Student: The target is a MafI family immunity protein from Streptomyces: MAALLGDSPLASEAVITDVRDLLSHGEEALAFDTMCSWIYEDALPLTRQFHARLVALASEMETPTSVQRLDELLGD

The starting binder is a nanobody, numbered sequentially along its chain: EVQLVESGGGVVQPGGSLRLSCVASRITYPLLYMAWYRQTPGNQRDWLATIYDDGFTYYADSVKGRFTVSRDNAKNTVYLQMNSLRPEDTALYYCRDERNGYWGQGTLVTVSS

Backbone model:
């Protein structure tokens, strides 16, 4: 989870700090959903590599709704 | 409701190779990205590899360099070539329609001397 955040397209330090804070309190599923929600809301482009990492983690955490529409953000 | 059927599992010695197949049927939409997972008793399913409809692939570090995922879109089939197999690769192997969350029934791979 922490490596995903570090590689993410998120640019807002406030959002990154909030996600890291959730991770520091053991809220991994909420941190993941929060990160994915901001990626979607800000329409941040995703590489296939990063998208594949997100989907794999969502499946492992059993939170598939967190990534449900992120494939709409795949770019070239 | 896509139907996924894995095959090609079996018993193999350490250092050996196997090729798994996943045939998709009852397809009403494009299979945009497909993945392989494996599961040992008492553990969660572990992601291994993803392949997109354009051929882009991404692998878990644990199998990179030993496993190769490929697909034949004309046959609606995804393959997993497994080389340099180790006893810890023993598991039930699943393919998955990653976008829609559908699983196959699995094919068993046993790596034992």
């Amino acid at each position: 989870m922490a490596a995903l955040l570090g590689d993410s397209p998120l640019a807002s330090e406030a959002v990154i700090t909030d996600v890291r804070d959730l991770l520091s309190h053991g809220e991994e599923a909420l941190a993941f959903d929060t990160m994915c929600s901001w990626i979607y809301e800000d329409a941040l482009p995703l590489t296939r590599q990063f998208h594949a990492r997100l989907v794999a983690l969502a499946s492992e955490m059993e939170t598939p709704t967190s990534v449900q529409r992120l494939d709409e953000l795949l770019g070239d | 409701e896509v139907q996924l059927v894995e095959s090609g599992g079996g018993v193999v010695q350490p250092g050996g190779s196997l090729r798994l197949s996943c045939v998709a049927s009852r397809i009403t939409y494009p299979l945009l990205y497909m993945a392989w997972y494996r599961q040992t008793p008492g553990n969660q399913r572990d992601w291994l590899a993803t392949i997109y409809d354009d051929g882009f692939t991404y692998y878990a570090d644990s199998v990179k360099g030993r496993f190769t995922v490929s697909r034949d879109n004309a046959k609606n089939t995804v393959y997993l070539q497994m080389n340099s197999l180790r006893p810890e690769d023993t598991a039930l192997y699943y393919c998955r329609d990653e976008r829609n969350g559908y699983w196959g029934q699995g094919t068993l791979v046993t790596v034992s001397s």

Where do they meet?

Tutor: On a mostly helical face of the target, comprising a stretch from Arg48 to Glu60, another from Pro64 to Asp71, and nearby loop residues such as Leu74. The nanobody uses all three CDR loops and part of its framework. All structures and binding effects here are computed, and only experiments could confirm them.

Student: The first round is E98D. The binder's Glu98, in CDR3, rests against the target's Val55. What happens?

Tutor: The predicted effect is neutral, so the starting design stays. Asp98 still reaches Val55, suggesting that this contact tolerates a shorter side chain.

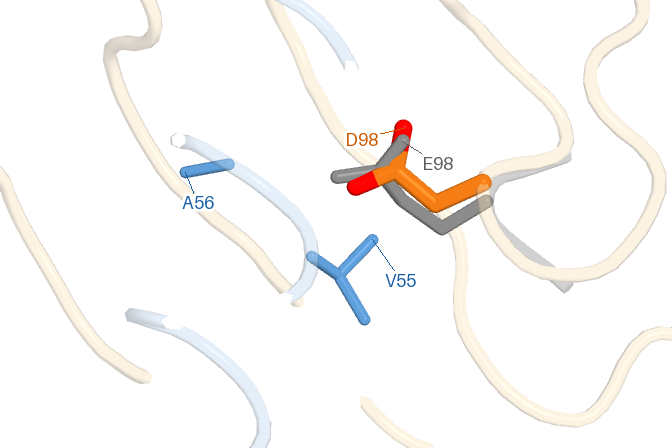
E98D beside the target's Val55 and Ala56, with the old side chain gray, the new one orange and target residues blue. The close-ups each come from a single predicted structure, whose polar contacts are dashed; the text follows the consensus of the predictions, so the two can differ.

Student: What about Y52G, in CDR2? The binder's Tyr52 packs against the target's Arg48 and Ala52, and hydrogen-bonds to their backbones and to His51.

Tutor: It ranks worse and is dropped. No reliable binding pose emerges, probably because glycine has no side chain to supply that packing and bonding.

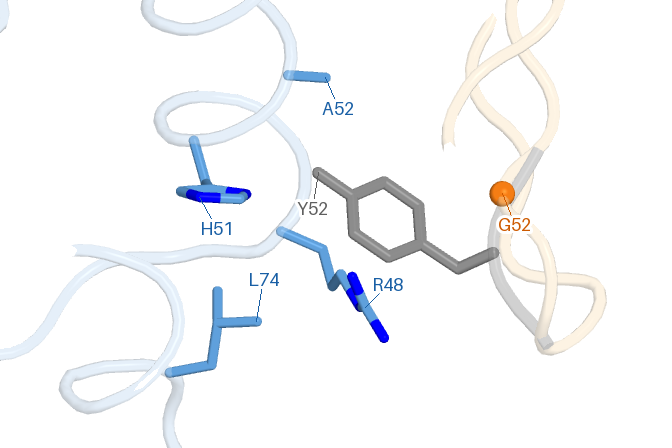
Y52G with the target's Arg48, His51, Ala52 and Leu74.

Student: And R99K? Arg99, in CDR3, lies against the target's Asp71 and forms a salt bridge with it.

Tutor: The modelled interface improves, making this the best design so far. Lys99 keeps the salt bridge without the packing. Retaining the positive charge suits Asp71, though the contacts don't explain lysine's advantage.

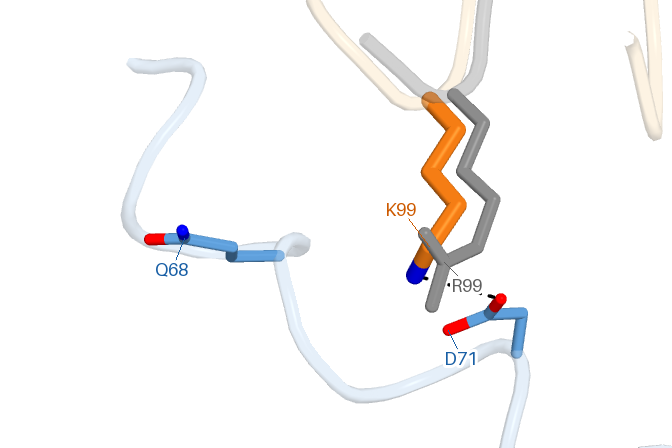
R99K near the target's Gln68 and Asp71.

Student: Next is Y58R, in CDR2, where the tyrosine covers the target's Gln49, Ala52 and Arg53.

Tutor: The predicted effect is strongly negative, and Tyr58 stays. The variant cannot be placed with confidence. It likely suffers from losing a flat packing surface and bringing positive charge toward Arg53.

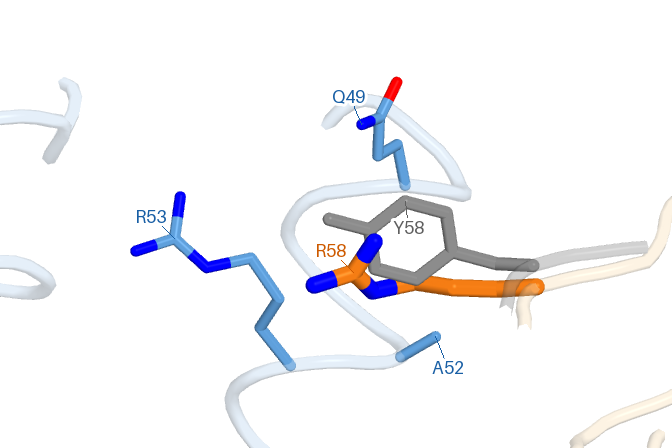
Y58R facing the target's Gln49, Ala52 and Arg53.

Student: Asp54, also in CDR2, makes a salt bridge with the target's Arg48. How does D54W fare?

Tutor: It ranks far worse and is discarded. The pose becomes uncertain, plausibly because a bulky, neutral ring cannot replace the charge pairing.

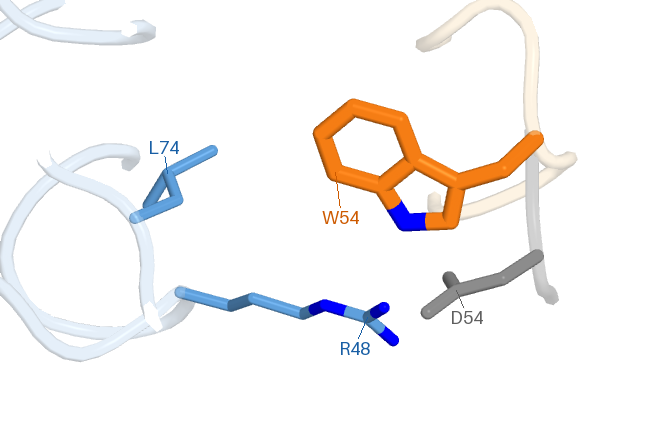
D54W near the target's Arg48 and Leu74.

Student: What does Y52E do? The tyrosine currently packs and hydrogen-bonds with the target's Arg48, His51 and Ala52.

Tutor: The modelled interface deteriorates sharply, so Tyr52 remains. There is no dependable pose. Glutamate might seem a partner for Arg48, but it lacks the ring and cannot donate a hydrogen bond to a backbone carbonyl.

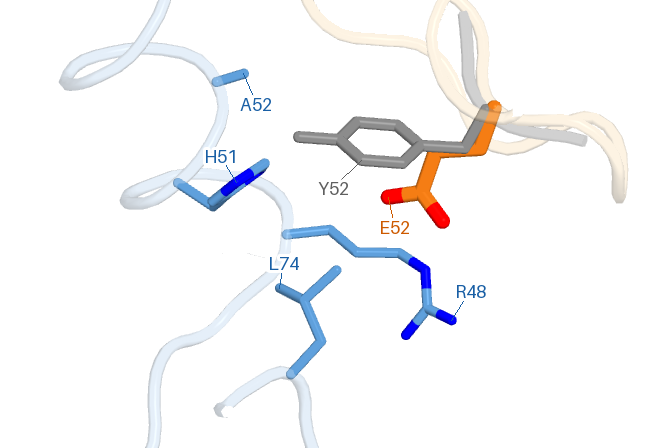
Y52E laid onto the earlier design's pose, by the target's Arg48, His51 and Ala52.

Student: And Y52V, replacing the same tyrosine and its contacts with those three residues?

Tutor: That ranks far worse too and is not kept. Again no convincing pose appears. Valine is hydrophobic, but presumably too short, and its side chain makes no hydrogen bonds.

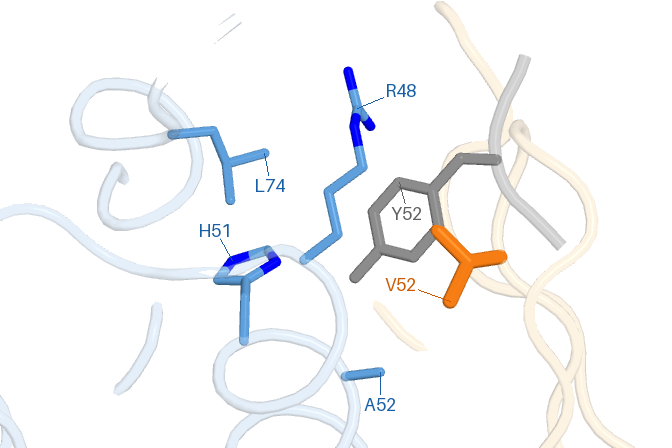
Y52V beside the target's Arg48, His51 and Ala52.

Student: This round combines L32R+T50I+E98P. Leu32 in CDR1 only grazes the target's Asp71, Thr50 in CDR2 touches its Ala52, and Glu98 its Val55.

Tutor: The predicted effect is positive, and all three join Lys99 in the best design so far. Arg32 hydrogen-bonds to Asp71's backbone, despite sitting near the target's similarly charged Arg48. Ile50 reaches both Ala52 and Val55, while Pro98 keeps the Val55 contact. The binder's Tyr52 also gains packing on the target's Leu74, and Lys99 a hydrogen bond to its Gln68 backbone. Fuller nonpolar packing and added bonds may both help, but no single replacement can take the credit.

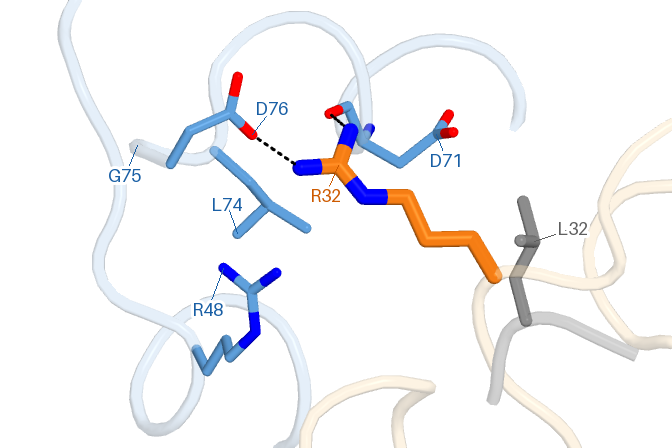
L32R among the target's Arg48, Asp71 and Leu74.

Student: How about Y33V, in CDR1? Tyr33 lies against the target's His51, Val55 and Asp71.

Tutor: It ranks about the same and is not adopted. Val33 keeps His51 and Asp71 but misses Val55. The binder's Arg32 shifts its backbone bonding from Asp71 to the target's Leu74 and Gly75. In the framework, Gln44 gains contact with the target's Glu62, while Tyr37 loses its hydrogen bond and packing with Ser59. These changes may cancel out.

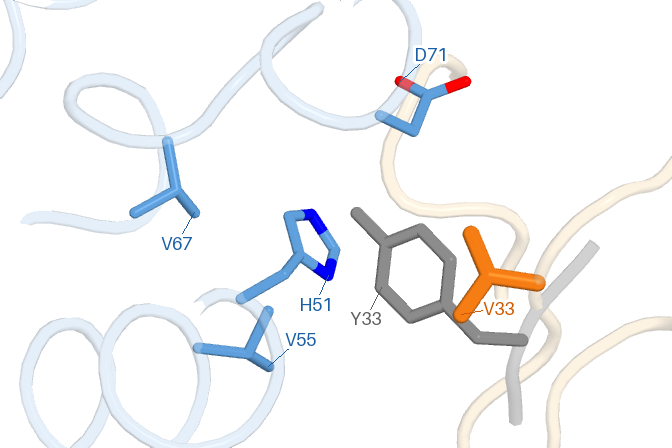
Y33V with the target's His51, Val55 and Asp71.

Student: Gly101, in CDR3, has no consistent contact with the target. What comes of G101N?

Tutor: The modelled interface improves, and Asn101 is carried forward. It packs against the target's Pro64, so the gain probably comes from adding a contact where there was no side chain.

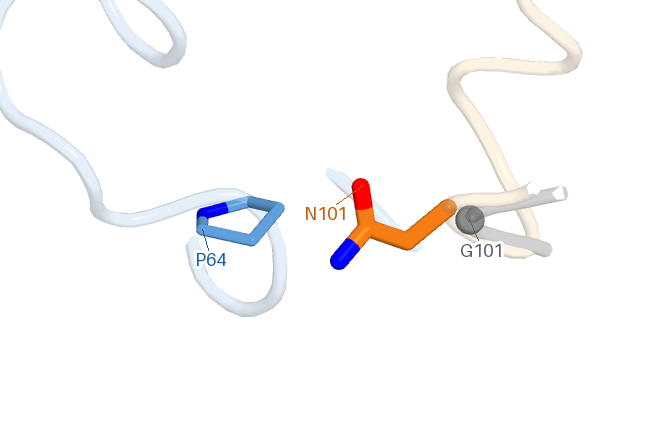
G101N next to the target's Pro64.

Student: Now D54Y. The aspartate both packs against the target's Arg48 and pairs with its charge.

Tutor: The predicted effect is strongly negative, so Asp54 stays. Tyr54 touches the target's Arg48 and Asp76, and the binder's Gln44 gains a hydrogen bond to Glu62. However, the salt bridge disappears, as does Tyr52's bond to the Arg48 backbone. As with tryptophan, a large ring seems a poor substitute for a small acid.

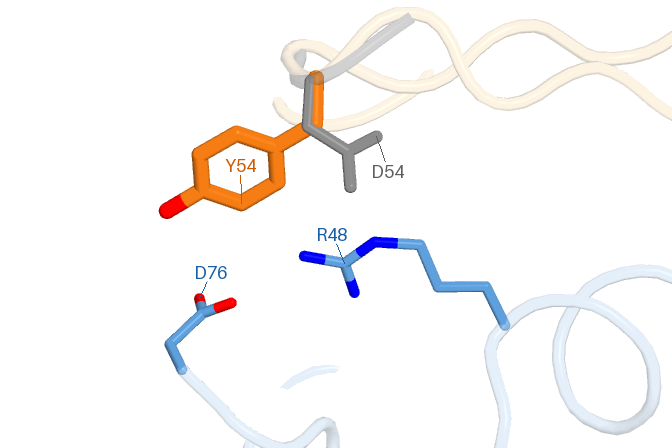
D54Y beside the target's Arg48 and Asp76.

Student: What about I50T+Y58V+K99Y? Ile50 touches the target's Ala52 and Val55, and Tyr58 its Gln49, Ala52 and Arg53. Lys99 packs on Gln68 and Asp71, with a backbone hydrogen bond to the former and a salt bridge to the latter.

Tutor: The combination ranks far worse and is set aside. Thr50 merely brushes Ala52, Val58 misses Arg53, and Tyr99 retains only packing on Asp71. The binder's Tyr37 and Arg96 also lose their hydrogen bonds to the target's Ser59. Thinner packing and lost polar bonds probably both matter, though the blame cannot be divided.

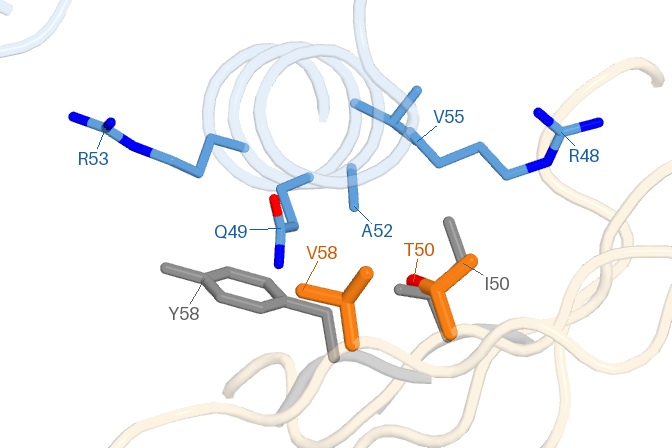
Y58V and I50T near the target's Gln49, Ala52, Arg53 and Val55.

Student: And Y33F, with the tyrosine still against the target's His51, Val55 and Asp71?

Tutor: The modelled interface deteriorates, so Tyr33 is retained. Phe33 misses Val55, and the binder's Lys99 stops packing on the target's Gln68. Valine also lacks the hydroxyl and the Val55 contact, yet ranks level with tyrosine, so neither loss explains this alone.

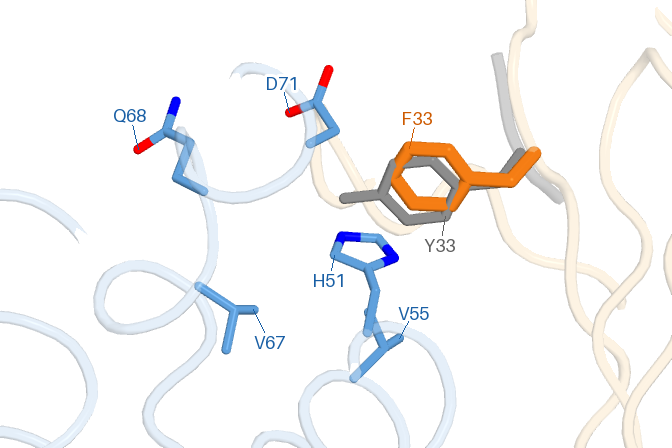
Y33F among the target's His51, Val55, Gln68 and Asp71.

Student: How does Y52R do? Tyr52 now touches the target's Leu74, besides packing and bonding with Arg48, His51 and Ala52.

Tutor: It ranks far worse and is dropped, with no trustworthy pose. Arginine offers length and hydrogen-bond donors, but probably cannot reproduce the ring's fit, and Arg48 may repel it.

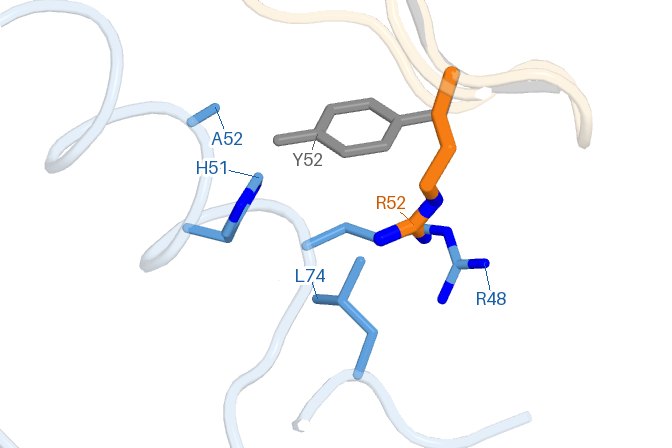
Y52R laid onto the earlier design's pose, by the target's Arg48, His51, Ala52 and Leu74.

Student: Then R32W+Y52V+R96H. Arg32 bonds to the target's Asp71 backbone and touches Leu74, close to Arg48. Tyr52 has the contacts just described, and Arg96 in CDR3 hydrogen-bonds to the target's Ser59.

Tutor: The predicted effect is strongly negative, and none is kept. The pose is unresolved. Y52V alone ranks far worse in its earlier round and could account for this, so we learn little about the other two.

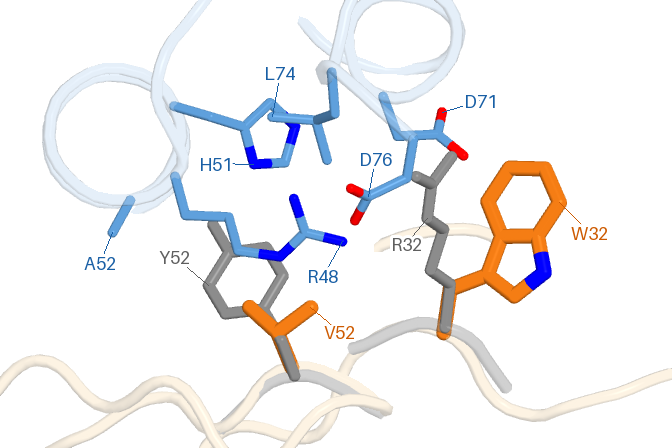
Y52V and R32W laid onto the earlier design's pose, near the target's Arg48, His51, Asp71 and Leu74.

Student: What about I50L, where isoleucine sits against the target's Ala52 and Val55?

Tutor: It ranks worse, so Ile50 stays. Leu50 touches both residues, and the binder's Asp53 gains a salt bridge to the target's Arg48. But Tyr52 loses its bond to that residue's backbone, Pro98 leaves Val55, and Asn101 leaves Pro64. Leucine's different branching may shift how the binder sits.

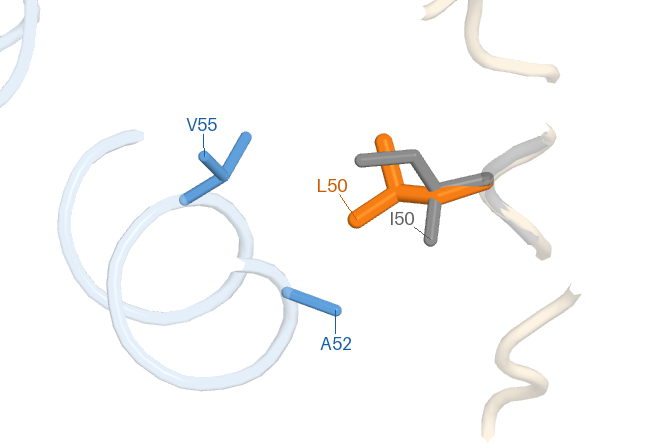
I50L against the target's Ala52 and Val55.

Student: Which design is best overall?

Tutor: The one carrying L32R+T50I+E98P+R99K+G101N. It ranks far better than the start, with moderate confidence in its predicted interface: EVQLVESGGGVVQPGGSLRLSCVASRITYPLRYMAWYRQTPGNQRDWLAIIYDDGFTYYADSVKGRFTVSRDNAKNTVYLQMNSLRPEDTALYYCRDPKNNYWGQGTLVTVSS

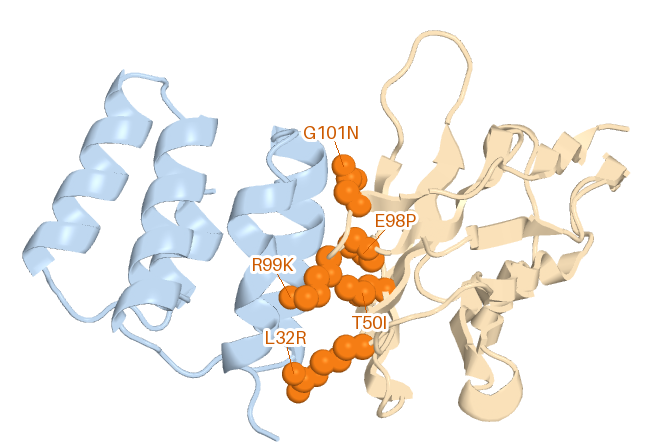
The final complex, with the target pale blue, the binder pale orange and side chains that differ from the start as orange spheres.

Student: So what does this target want from a binder?

Tutor: The predictions favor tyrosine at binder position 52, packing and hydrogen-bonding around the target's Arg48, His51 and Ala52. They also favor complementary charges: Asp54 opposite the target's Arg48, and Lys99 opposite its Asp71.

Along the target's helix, they favor Tyr58 over Gln49, Ala52 and Arg53, and isoleucine rather than leucine at binder position 50, against Ala52 and Val55. The binder's Asn101 adds a contact with the target's Pro64, while Arg32 and Pro98 are supported only together with Ile50. Binder position 33 accepts tyrosine or valine. The binder's Tyr37, Trp47, Phe56 and Arg96 also contact the target, but are never tested individually.

In the binder, the predictions argue against small or charged replacements for Tyr52, large rings at 54, arginine at 58 and phenylalanine at 33.